# Editing a nanobody against an Echinicola DUF7793 protein

The target is a DUF7793 domain-containing protein from Echinicola.

Target sequence: MQYITTNTQEFQLLDNGIIFSRVLPNKYLELEDGRENLKAVATLAPGKRVAIVVDISQAKGISKECRALYGTKQCAEIQYAAGIVAKSKFSKLLGKFFLGFNKPLFPIRLFSDSTMAMEWLKTMKDDEKK

Starting nanobody, numbered sequentially along the chain: QVQLQESGGGLVQPGGSLRLSCAASGFTFSNYIMSWVRQAPGEGREWVSDILANTNVTFYADSVKGRFTIARDNVKNTLYLLMDSLKSDDTAVYYCARERITYGYSRKNPYDHWGQGTQVTVSS

The two are predicted to dock like this:
Amino acid sequence: MQYITTNTQEFQLLDNGIIFSRVLPNKYLELEDGRENLKAVATLAPGKRVAIVVDISQAKGISKECRALYGTKQCAEIQYAAGIVAKSKFSKLLGKFFLGFNKPLFPIRLFSDSTMAMEWLKTMKDDEKK
Amino acid sequence: QVQLQESGGGLVQPGGSLRLSCAASGFTFSNYIMSWVRQAPGEGREWVSDILANTNVTFYADSVKGRFTIARDNVKNTLYLLMDSLKSDDTAVYYCARERITYGYSRKNPYDHWGQGTQVTVSS
Repeated sequence: MQYITTNTQEFQLLDNGIIFSRVLPNKYLELEDGRENLKAVATLAPGKRVAIVVDISQAKGISKECRALYGTKQCAEIQYAAGIVAKSKFSKLLGKFFLGFNKPLFPIRLFSDSTMAMEWLKTMKDDEKK
Repeated sequence: QVQLQESGGGLVQPGGSLRLSCAASGFTFSNYIMSWVRQAPGEGREWVSDILANTNVTFYADSVKGRFTIARDNVKNTLYLLMDSLKSDDTAVYYCARERITYGYSRKNPYDHWGQGTQVTVSS
């Protein structure tokens, strides 16, 4: 379907309505990158909110300000669930740093495998229809 | 043909308020992210605020947070910027701009159409 690339990520809307994204190799995410990436998600979303998988395996890092953006109401008005995929030991540590919020505004979980993240997000979509 | 036309600028004292409007025509206004960008004399262009298409989610530059409010009316095809607590540093030409939506985002050239601008002057 549609495909968007930002300075730091690429995004693809899948046939099931979930967005798959990955951080481009060796990119460090600053606040402006986070804003750009949320705009890309909102542009691709088939409705008001969307579930997303983000593969961070090749990411260099993320600033505290960029991480904080994903805890805002603005982000929650765009995304209703997120699966973070981290395949390496370093990216798993980065993922845990990203998930350091006490109370995120929507479900976010860390996975080592994009298939597992995708399967989890499919169950989250069913829960919203209740 | 795409047209964007700003209005509502003027001279105002510090602490005052203004409402800018941008009339849009020639495209499906509700499908586009719309932005305000300003340019002070002798300076580069500075992003002020965005309002997204689907969600109407808004973003603001740190310099204007809490003082400015972006809004849109998709029935009237009009973009607004409500400016409160104006300071001399807000003096600039204010532009309405339309973001590209079909390609990758670029910080250097995110806009494909611009209005002609409206002057806001804040002086005591």

All structures and binding effects here come from computation, not from measurement.

## CDR2 and CDR3 along the target's helix

What happens when the binder takes both L to E at position 52 and R to Y at position 107? L52 rests against target K39, while R107 forms salt bridges with target E32, D33 and E36. The pair is predicted to impair binding severely, so the starting design remains the parent sequence. No reliable pose emerges. Lost charge pairing may contribute, but the two effects cannot be separated.

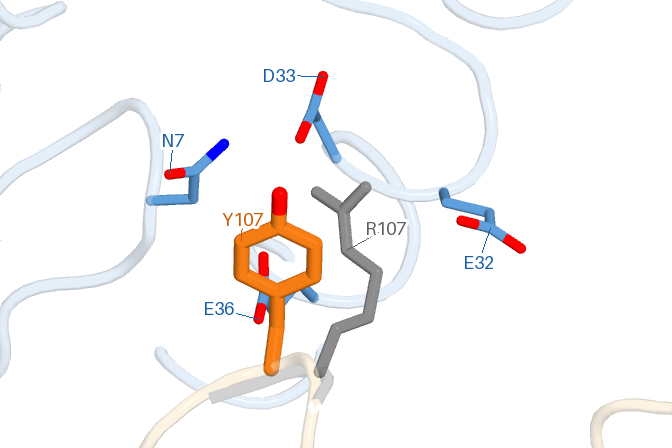
R to Y at position 107, overlaid on the parent's pose, with the old side chain gray, the new one orange and target N7, E32, D33 and E36 blue. Each close-up shows one of several predicted models, with close polar atoms joined by dashes; a bond that most other predictions lack is treated as absent in the text.

How does N to M at position 54 fare? This CDR2 asparagine only grazes target A42, A45, G47 and K48. The edit is computed to be unfavorable and is dropped. The variant cannot be placed with confidence, leaving the cause unclear.

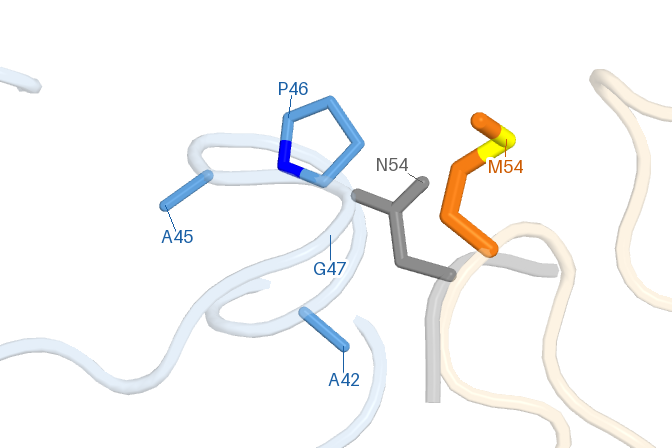
N to M at position 54, with target A42, A45, P46 and G47.

What about A to F at position 53, next door? The alanine has no lasting contact with the target. This edit is predicted to improve binding and joins the parent sequence. F53 lies against target A42, T43 and P46, where a helix gives way to a loop, probably burying surface that alanine cannot reach.

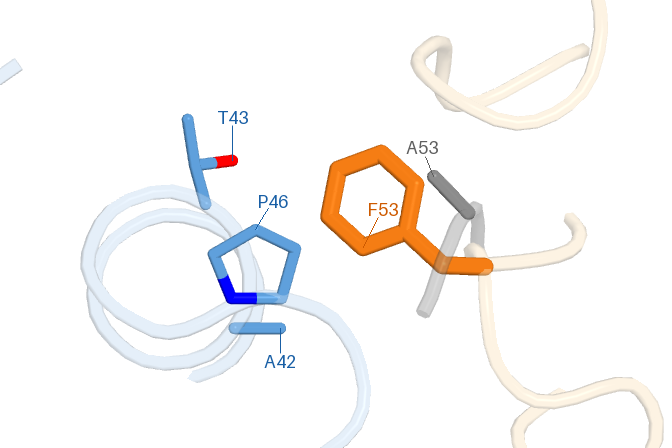
A to F at position 53, with target A42, T43 and P46.

In CDR3, what comes of Y to P at position 103 with P to R at position 110? Y103 leans on target Y3, and P110 has no consistent partner. The combination is predicted to be beneficial, and both edits carry forward. P103 makes a backbone hydrogen bond with target T5, while R110 forms salt bridges with target E32 and E36 despite the nearby positive K39. Either edit could account for the gain.

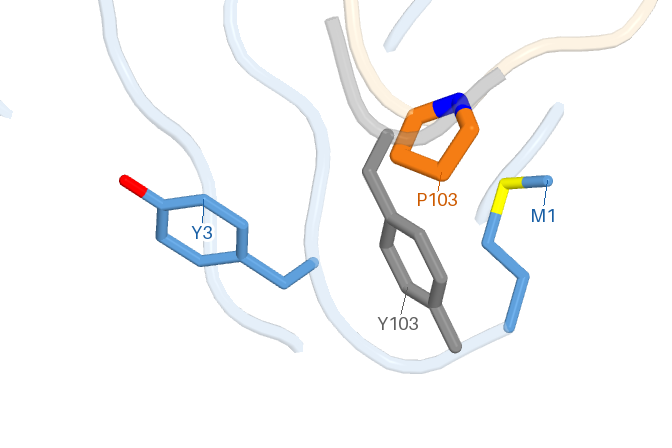
Y to P at position 103, with target M1 and Y3.

## Around target K39 and the acidic patch

Does side-chain length matter in E to D at position 99? Binder E99 both presses against target K39 and forms a salt bridge with it. Shortening it is predicted to be deleterious, so glutamate stays. D99 keeps the bridge but not the packing, and although new contacts appear elsewhere, binder P103 and Y105 lose their backbone bonds to target T5. The shorter acid may pull CDR3 out of position.

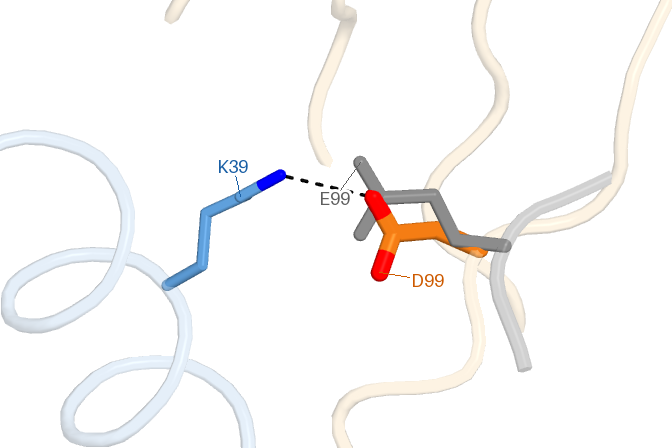
E to D at position 99, with target K39.

What does D to T at position 50 do? Binder D50 also sits against target K39, supplying a second salt bridge. The edit is computed to be highly unfavorable and is discarded. There is no dependable pose to inspect, but neutral threonine cannot replace the charge, suggesting that the lysine needs this acidic partner.

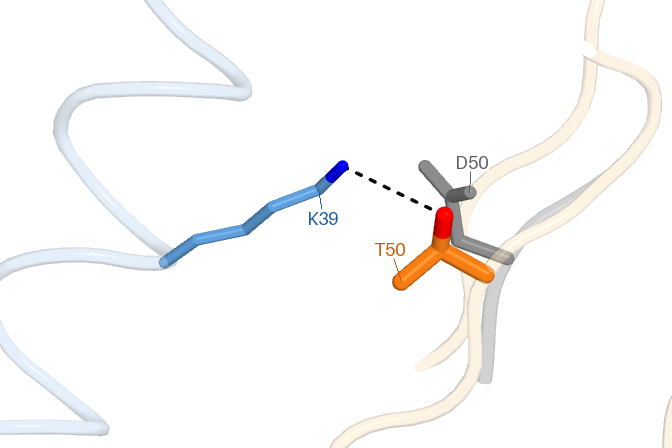
D to T at position 50, with target K39.

How does the binder respond to N to G at position 54 plus R to H at position 110? N54 now brushes target E77, and R110 pairs with target E32 and E36. This round is predicted to impair binding greatly, and neither edit is kept. G54 has no stable contact, and H110 only skims target K39. The missing salt bridges are a plausible cause, though glycine may also loosen CDR2.

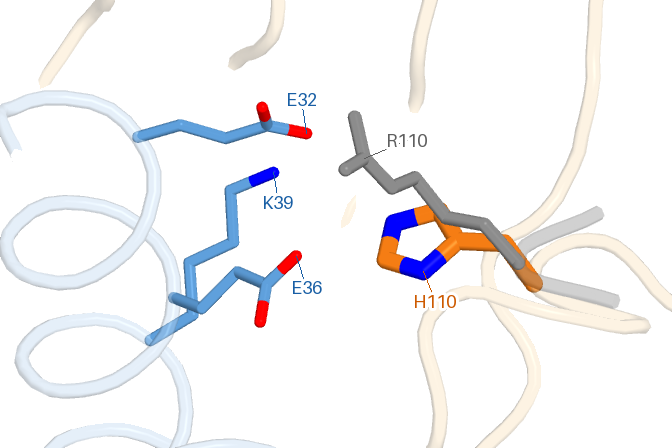
R to H at position 110, with target E32, E36 and K39.

What if a charge is reversed, with R to D at position 107? The arginine engages the target's acidic patch of E32, D33 and E36. The reversal is predicted to be strongly deleterious, leaving the parent sequence unchanged. No convincing pose results, plausibly because three acids repel a fourth.

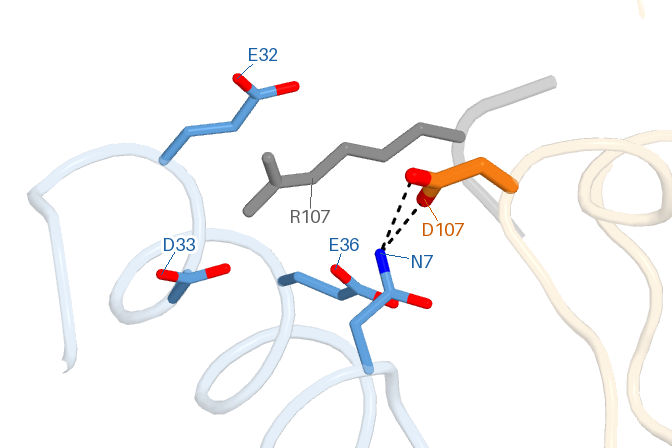
R to D at position 107, with target N7, E32, D33 and E36.

And two aromatic edits, P to Y at position 103 and R to F at position 107? P103 bonds to the backbone of target T5, and R107 holds the acidic patch. Together they are computed to be unfavorable and are set aside. Y103 meets target Q2, while F107 settles against target I4, T6, K39 and A40, and binder G104 and S106 gain backbone bonds. This rearrangement apparently falls short of repaying the lost interactions.

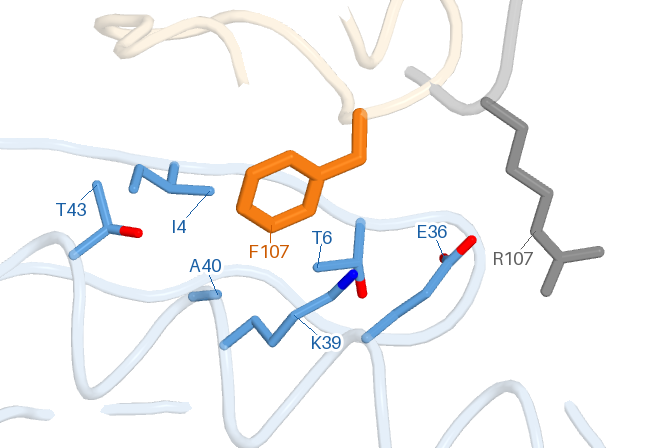
R to F at position 107, with the parent overlaid on the new pose, beside target I4, T6, E36, K39, A40 and T43.

What follows from E to G at position 99? The glutamate gives target K39 both packing and an opposite charge. Removing it is predicted to impair binding sharply, so E99 is retained. The pose becomes uncertain. Since aspartate costs less here, the negative charge probably matters more than the exact length.

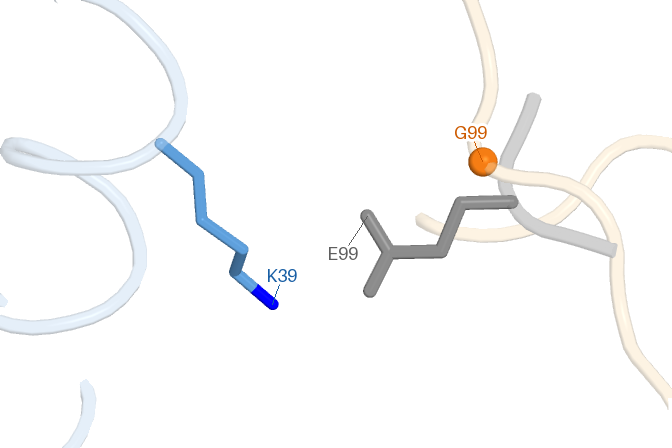
E to G at position 99, with target K39.

## CDR3 between the target's strand and helix

What is the effect of G to R at position 104? The glycine makes only glancing contact with target T5. This edit is predicted to be highly beneficial and enters the parent sequence. R104 itself still hardly touches T5, but binder Y105 gains a hydrogen bond to target T43. Replacing flexible glycine may steady the loop, although the direct contacts do not explain so large a gain.

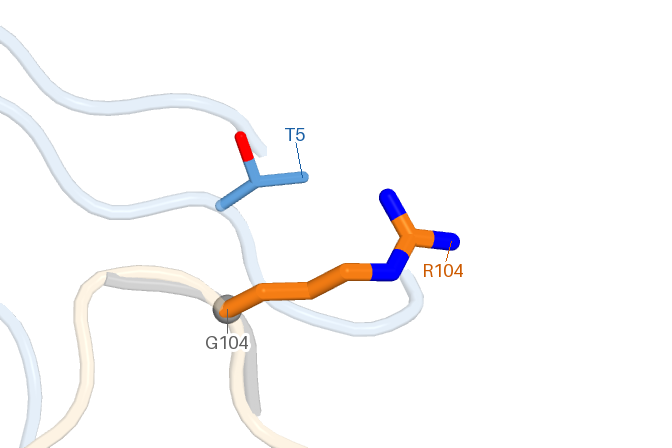
G to R at position 104, with target T5.

How does P to V at position 103 compare? The proline shares a backbone hydrogen bond with target T5. Valine is computed to be unfavorable, and proline stays. The bond survives, so the difference may lie in how proline's ring restrains the loop.

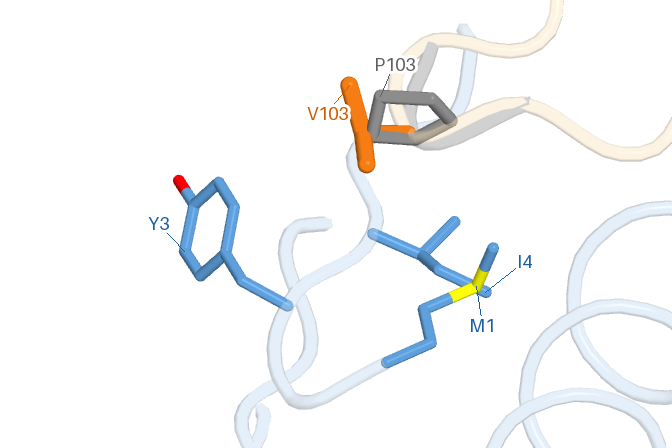
P to V at position 103, with target M1, Y3 and I4.

What happens with R to Y at position 107 alongside R to K at position 110? Both arginines pair with target E32 and E36, and R107 also reaches D33. The round is predicted to be severely deleterious and is not carried forward. Y107 contacts target N7, E32 and E36 and hydrogen-bonds to D33, while K110 bridges only to E36. Thinner charge pairing is the likely reason, with each edit's share unknown.

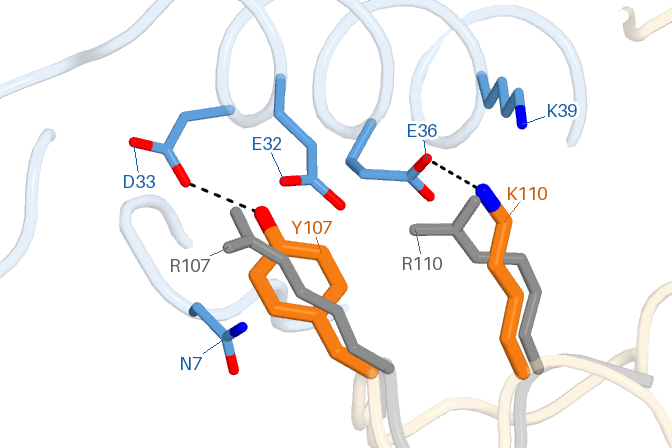
R to Y at position 107 and R to K at position 110, with target N7, E32, D33, E36 and K39.

Does R to K at position 104 make a difference? This arginine just brushes target T5. The swap is predicted to be essentially neutral, and the parent sequence keeps R104. Lysine touches T5 just as lightly, suggesting that either long, positive side chain serves.

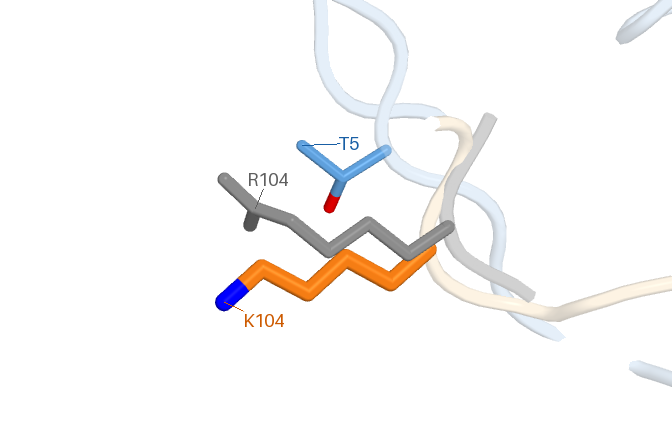
R to K at position 104, with target T5.

## The helix face around target R35

What does F to L at position 59 bring? This CDR2 ring lies across target R35, L38 and K39. Leucine is predicted to impair binding substantially and is passed over. It touches target K39 and Q74 but gives up R35 and L38. Binder T58 also loses a backbone hydrogen bond to Q74, and a new salt bridge from binder D62 to R35 seems not to compensate.

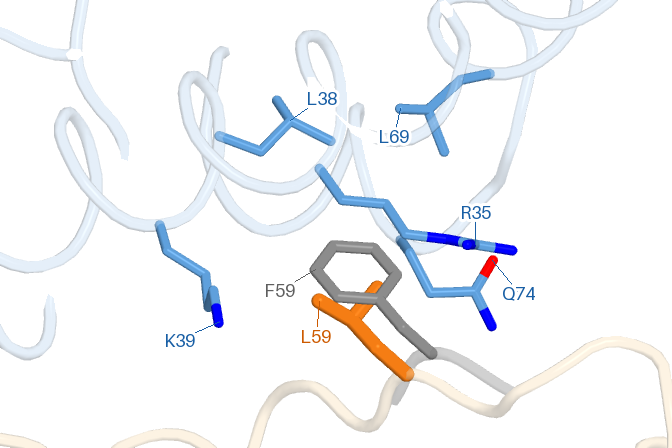
F to L at position 59, with target R35, L38, K39, L69 and Q74.

And F to Y at position 59, which adds a hydroxyl to the ring covering target R35, L38 and K39? It is computed to be strongly unfavorable, so F59 remains. Tyrosine keeps R35 and K39 but, like leucine, loses L38. A polar tip may be poorly suited to that hydrophobic spot.

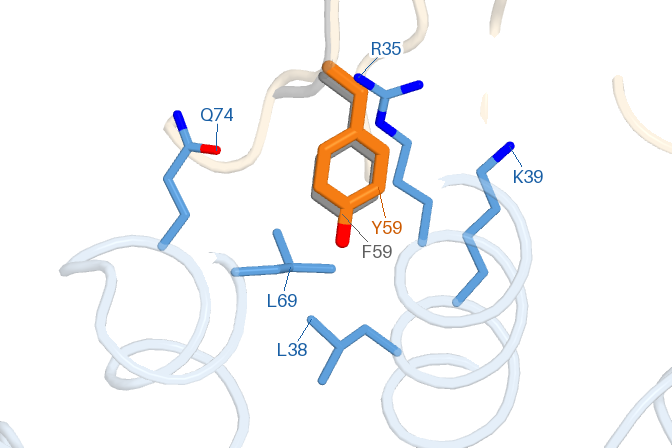
F to Y at position 59, with target R35, L38, K39, L69 and Q74.

How does a polar, uncharged edit fare, R to N at position 107? The arginine spans target E32, D33 and E36. The edit is predicted to be highly deleterious and is left out. N107 scarcely reaches E32, and binder E99 now sits near the like-charged target E36. Asparagine probably lacks both the length and the charge this patch favors.

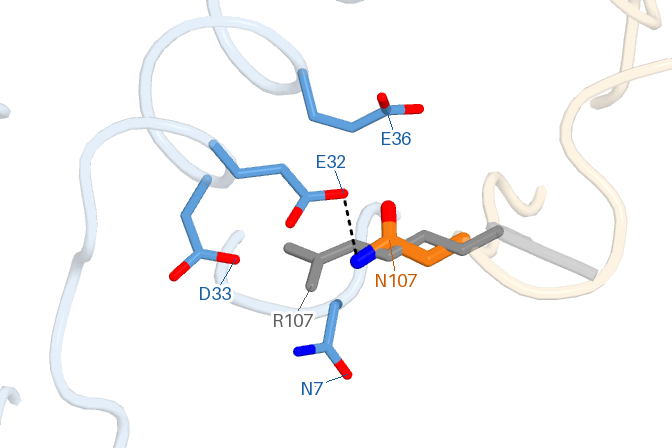
R to N at position 107, with target N7, E32, D33 and E36.

## The interface as a whole

The best design in the series carries A to F at position 53, Y to P at position 103, G to R at position 104 and P to R at position 110. Together, these edits are predicted to improve binding greatly over the start, with a confidently modelled interface.

Its sequence: QVQLQESGGGLVQPGGSLRLSCAASGFTFSNYIMSWVRQAPGEGREWVSDILFNTNVTFYADSVKGRFTIARDNVKNTLYLLMDSLKSDDTAVYYCARERITPRYSRKNRYDHWGQGTQVTVSS

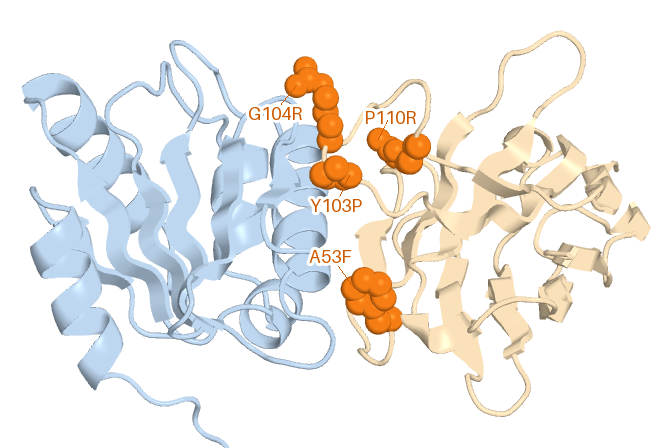
The final complex, with the target pale blue, the binder pale orange and side chains that differ from the start as orange spheres.

The predictions favor a binder that complements the charges on the target's helix: acids D50 and E99 around target K39, and arginines at 107 and 110 facing the patch of target E32, D33 and E36. They favor phenylalanine at 59 against target R35, L38 and K39, and at 53 against target A42, T43 and P46. In CDR3, P103 and Y105 bond to the backbone of target T5, with arginine or lysine preferred over glycine between them.

The edits to avoid, by these predictions, are those that remove either acid, shorten E99, replace R107 with a neutral or acidic residue, trade P103 for valine, or exchange F59 for even such close relatives as leucine and tyrosine.